The surface this nanobody covers on its target, a PadR N-terminal domain-containing transcription regulator from Actinomycetes, is a short exposed strand flanked by helices and loops. It offers backbone groups and serines for hydrogen bonding, alongside greasy patches of tryptophan, leucine, isoleucine and proline.

Target sequence: MRAAILKLLTDRPMHGYEMIQEINERSQQLWKPSPGSVYPTLQLLVDEGLLVATETEGSKKLFELTDQGRAAAAKIETAPWDAIAEGWKEEAPGAVSLRAAVGQLMGAVAQSAHAASAEQQQRIVDIVNNARREIYGVLGEAD

Starting nanobody: QVQLVESGGGLVQPGRSLRLSCAASGYSIAIFDMAWYRQAPGKQRELVASITDVGTTTYADSVKGRFTISRDNGKNTVYLQMNSLKPEDTAVYYCNVEGLIYWGQGTQVTVSS

Residues are numbered sequentially along each chain, not by an antibody scheme. All structures and binding effects here are computed, and none is measured. Each candidate is made from the parent, the best design so far, and mutations are always in the binder.

What happens with I to V at position 101 and Y to H at position 102? In the binder's third binding loop, CDR3, I101 lies against target L30 and shares a backbone hydrogen bond with it, while Y102 rests on target W88. Predicted binding is essentially unchanged, so the parent stays. The smaller residues keep these contacts, probably because one is still branched and the other still a flat ring.

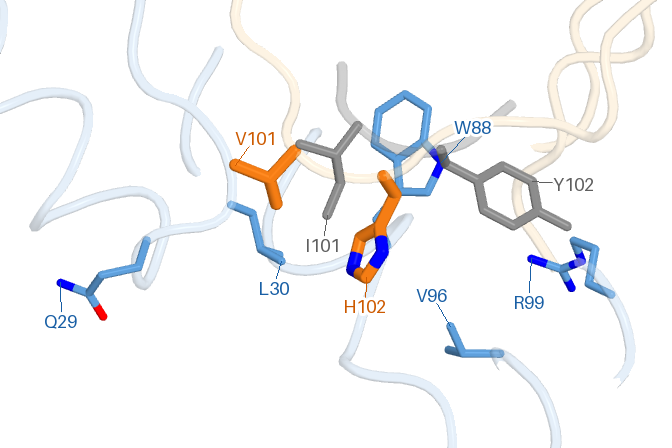
I to V at position 101 and Y to H at position 102 near target L30 and W88, with old side chains gray, new ones orange and target residues blue. The close-ups each come from a single predicted structure, whose polar contacts are dashed; the description keeps to bonds found in a majority of the models.

How about F to L at position 32 with D to P at position 33, in CDR1? Binder F32 touches target W31, P80 and I84, and binder D33 meets target M1 and hydrogen-bonds to S37. The pair makes little difference to predicted binding and is not kept. The leucine reaches only target W31, while the proline trades the hydrogen bond for contact with target M1, W31 and S37. Gains elsewhere, including a bond from binder D53 to the target M1 backbone, may offset the losses.

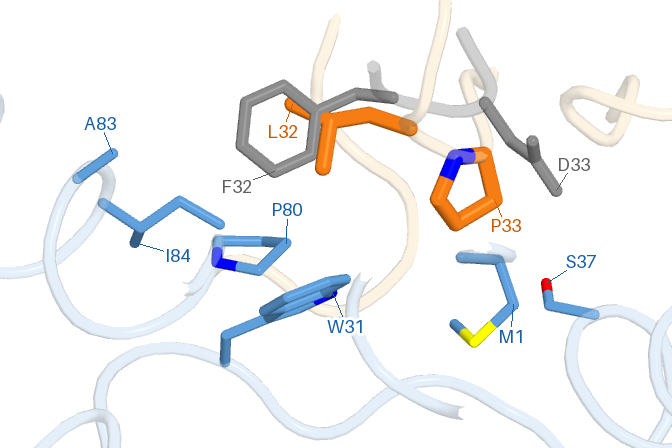
F to L at position 32 and D to P at position 33, near target M1, W31 and S37.

What does I to V at position 31 do? This CDR1 isoleucine touches target P80 and bonds backbone to backbone with target M1. The mutation is predicted to strengthen binding, and the candidate becomes the parent. Valine keeps both contacts and adds target A3, while binder D53 gains a hydrogen bond to the target M1 backbone. The shorter side chain may let the loops settle closer.

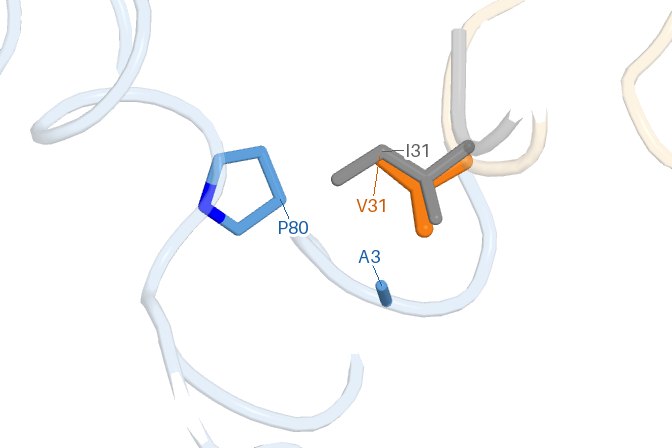
I to V at position 31, with target A3 and P80.

What comes of D to S at position 53 with G to F at position 99? In CDR2, binder D53 bonds to the backbone of target M1 and R2, while in CDR3, G99 pairs with the backbone of target K32. Predicted binding weakens sharply, and the parent stands. No reliable pose emerges, so lost hydrogen bonds and crowding by the new ring are only possible explanations.

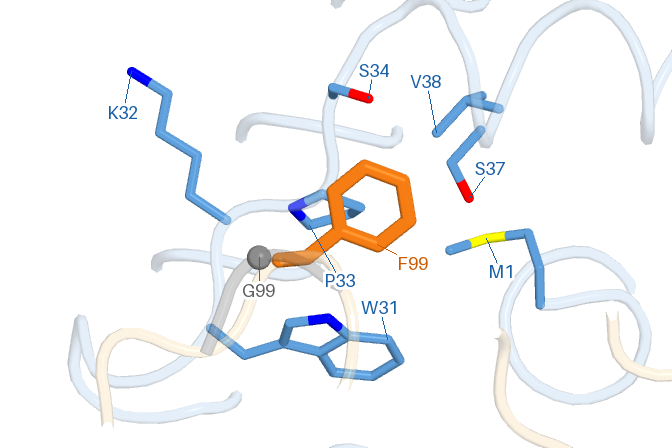
G to F at position 99, laid onto the parent's pose near target W31, K32 and P33.

And T to S at position 52 with T to I at position 56? Neither CDR2 threonine has a steady contact with the target. Together the mutations are predicted to strengthen binding, and both carry forward. The serine still has no steady partner, but the isoleucine reaches target P40, and binder V54 now meets target L44. A wider hydrophobic patch is a plausible reason, though neither mutation is tested alone.

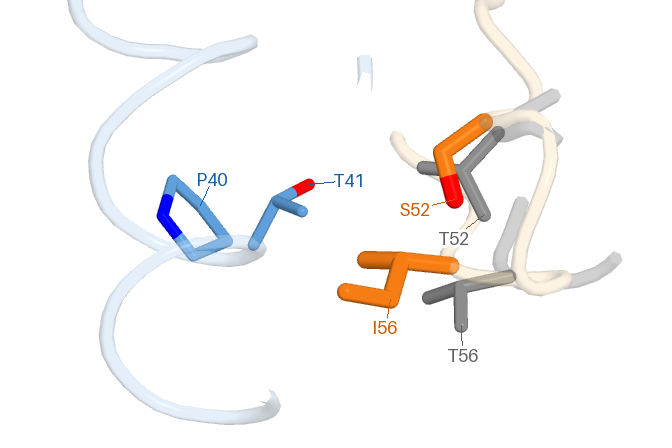
T to S at position 52 and T to I at position 56, with target P40 and T41.

What about G to A at position 99 alone? The glycine's contact is its backbone hydrogen bond with target K32. This single added methyl group is predicted to weaken binding greatly, and is dropped. The complex has no dependable pose. Pairing with the target strand may leave no room for a side chain, or require a backbone shape that favors glycine.

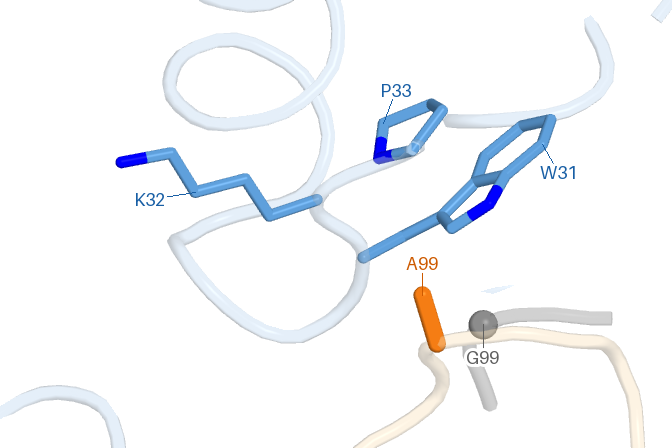
G to A at position 99, beside target W31, K32 and P33.

How does G to P at position 99 fare with I to V at position 101? The old residues bond to the backbone of target K32 and L30, respectively. Modelled binding is far weaker, so neither mutation is kept. With no trustworthy pose, suspicion falls on proline, which restricts the backbone and lacks an amide hydrogen to donate. The valine is tolerated in an earlier pairing.

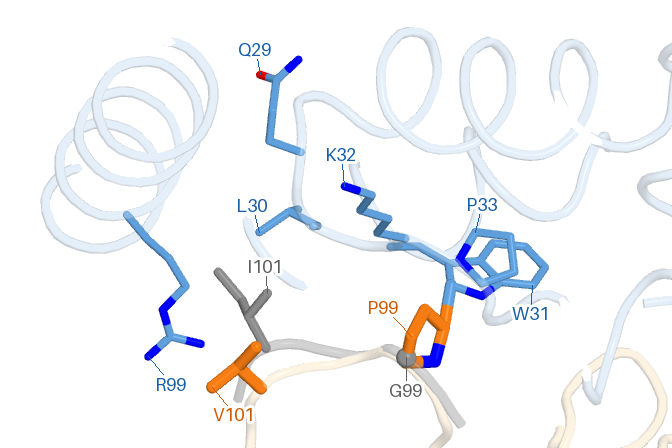
G to P at position 99 and I to V at position 101, along target L30, W31 and K32.

What follows from Y to W at position 102? In the current parent, this tyrosine touches target L30, W88 and E91. The swap is predicted to weaken binding, and tyrosine stays. Tryptophan keeps target W88 and reaches A92, but gives up L30 and E91. Since histidine appears tolerated here, the site may suit a single ring better than a double one.

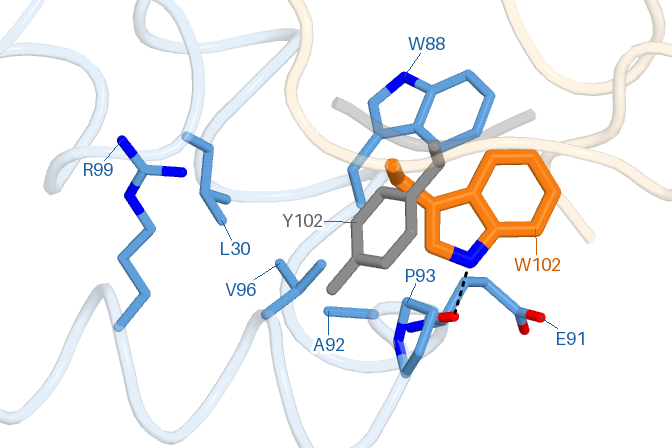
Y to W at position 102, among target L30, W88, E91 and A92.

What if D to F at position 33 joins E to S at position 98? Binder D33 hydrogen-bonds to target S37. Binder E98 touches that serine too, and bonds to target S34 and, through its own backbone, to target W31. A large loss of binding is predicted, and the candidate is set aside. It has no convincing pose, perhaps because both mutations remove partners for the target's serines.

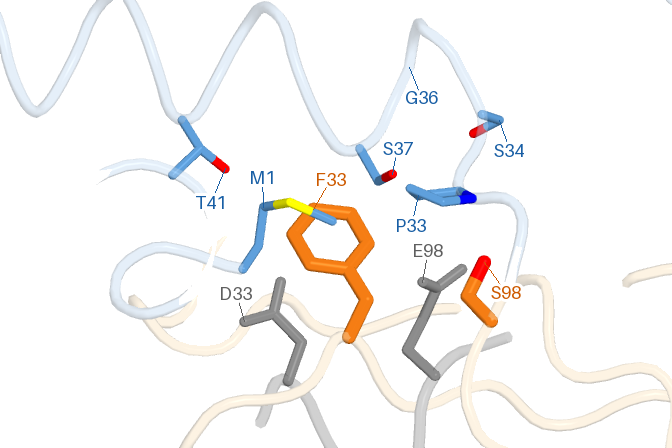
D to F at position 33 and E to S at position 98, near target S34 and S37.

Where does V to L at position 54 lead, combined with G to E at position 99? Binder V54 lies against target R2 and L44, and the glycine pairs with target K32. The combination is predicted to weaken binding severely, leaving the parent in place. No pose is reliable. The leucine's role is unknown, but the result matches every other replacement of this glycine.

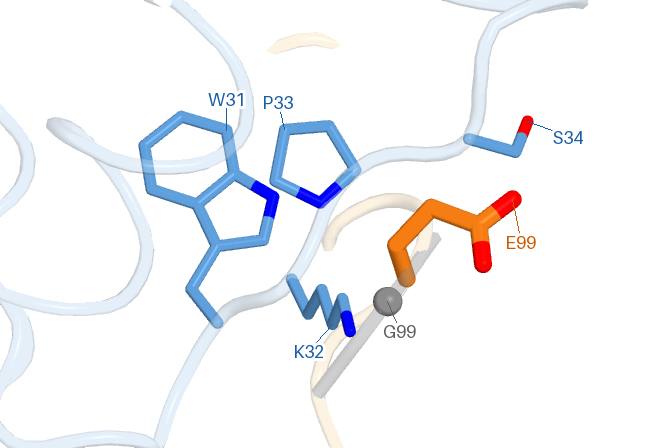
G to E at position 99, beside target W31, K32, P33 and S34.

What is the effect of D to G at position 53? The aspartate touches target M1 and bonds to the backbone of target M1 and R2. Predicted binding falls steeply, so aspartate remains. Glycine makes no steady contact, binder V54 loses target R2, and binder I56 loses target P40. A carboxylate is a good acceptor for backbone amides, and this one seems to anchor CDR2.

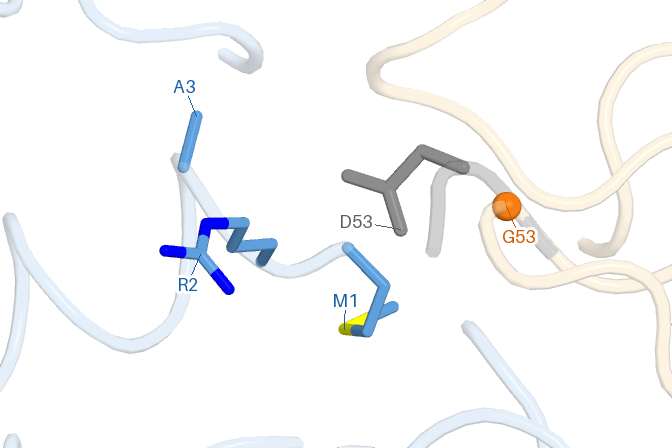
D to G at position 53, with target M1, R2 and A3.

How do L to F at position 100 and I to D at position 101 play out? Binder L100 nestles against target I84 and W88, and binder I101 against target L30. They are predicted to weaken binding considerably and are discarded. Phenylalanine keeps its partners and adds target W31, but aspartate only grazes target L30, without the backbone bond. Binder Y27 also loses target W88. A charge beside leucine is probably costly, though the larger ring may contribute.

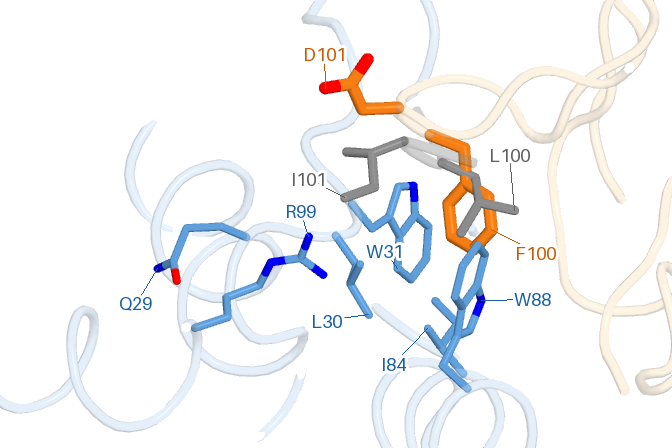
L to F at position 100 and I to D at position 101, near target L30, I84 and W88.

What does reversing a charge do, with D to K at position 33? The aspartate's partner is target S37, through a hydrogen bond. Binding is predicted to weaken, and the parent holds. Lysine still bonds to that serine, but binder V54 and I56 lose target R2 and P40, respectively. Its length or charge may nudge CDR2 away.

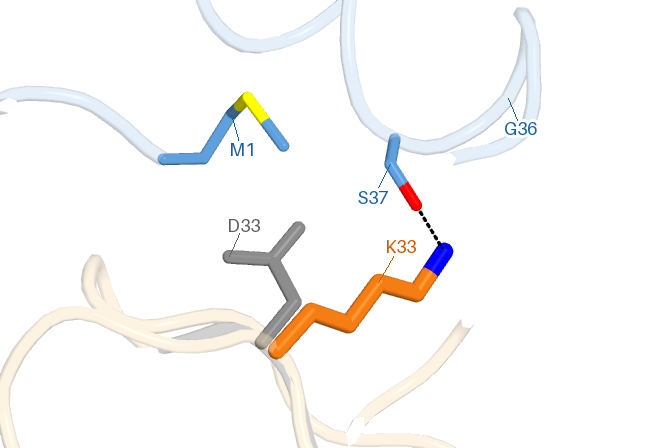
D to K at position 33, near target M1, G36 and S37.

What about E to V at position 98 with I to W at position 101? The glutamate engages target W31, S34 and S37, and the isoleucine holds target L30. The prediction is much weaker binding, and neither carries forward. Valine retains only the backbone bond to target W31, whereas tryptophan keeps target L30 and adds R99. The lost serine contacts are the likelier cause, although the effects cannot be separated.

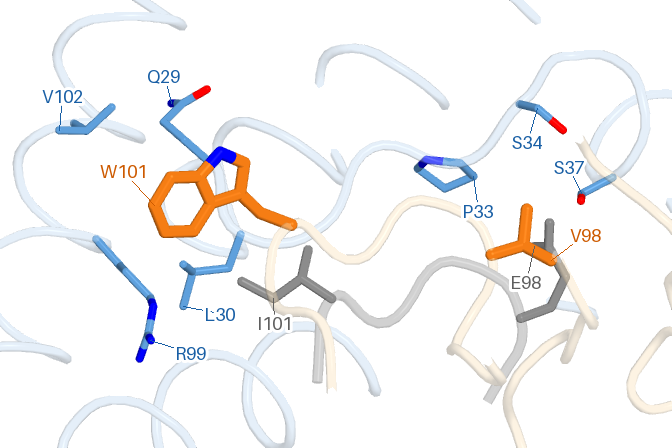
E to V at position 98 and I to W at position 101, with target L30, S34, S37 and R99.

How does D to Q at position 53 combine with I to L at position 101? The aspartate bonds to the backbone of target M1 and R2, and the isoleucine pairs with target L30. This candidate is predicted to weaken binding drastically and is not adopted. There is no dependable pose to inspect, but the earlier glycine result suggests that losing the aspartate could be enough.

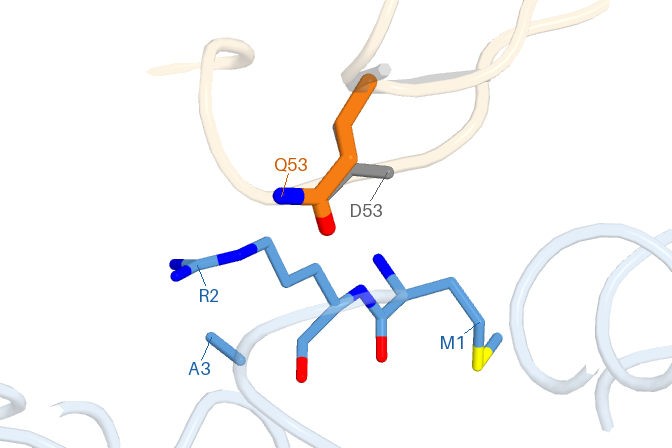
D to Q at position 53, laid onto the parent's pose beside target M1, R2 and A3.

The best design overall carries I to V at position 31, T to S at position 52 and T to I at position 56. It is predicted to bind far more strongly than the starting nanobody, with moderate confidence in the modelled interface.

Final sequence: QVQLVESGGGLVQPGRSLRLSCAASGYSIAVFDMAWYRQAPGKQRELVASISDVGITTYADSVKGRFTISRDNGKNTVYLQMNSLKPEDTAVYYCNVEGLIYWGQGTQVTVSS

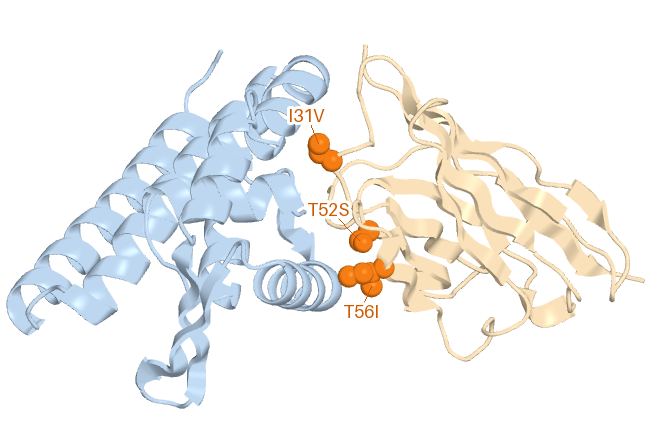
The final complex, with the target pale blue, the binder pale orange and the mutated side chains as orange spheres.

Against this target, the predictions favor a CDR3 that pairs with the backbone of target L30 and K32. That means glycine at binder position 99, glutamate at 98 for the target's serines, hydrophobic residues at 100 and 101, and a single ring at 102 against target W88. They also favor aspartate at binder position 53 to hold the target's N-terminal backbone, a compact valine at 31, and isoleucine at 56 over target P40, accompanied by serine at 52. Binder positions 32 and 33 allow some variation. The predictions argue against replacing binder G99 or D53, against lysine at 33 or tryptophan at 102 and, less certainly, against removing binder E98 or placing aspartate at 101.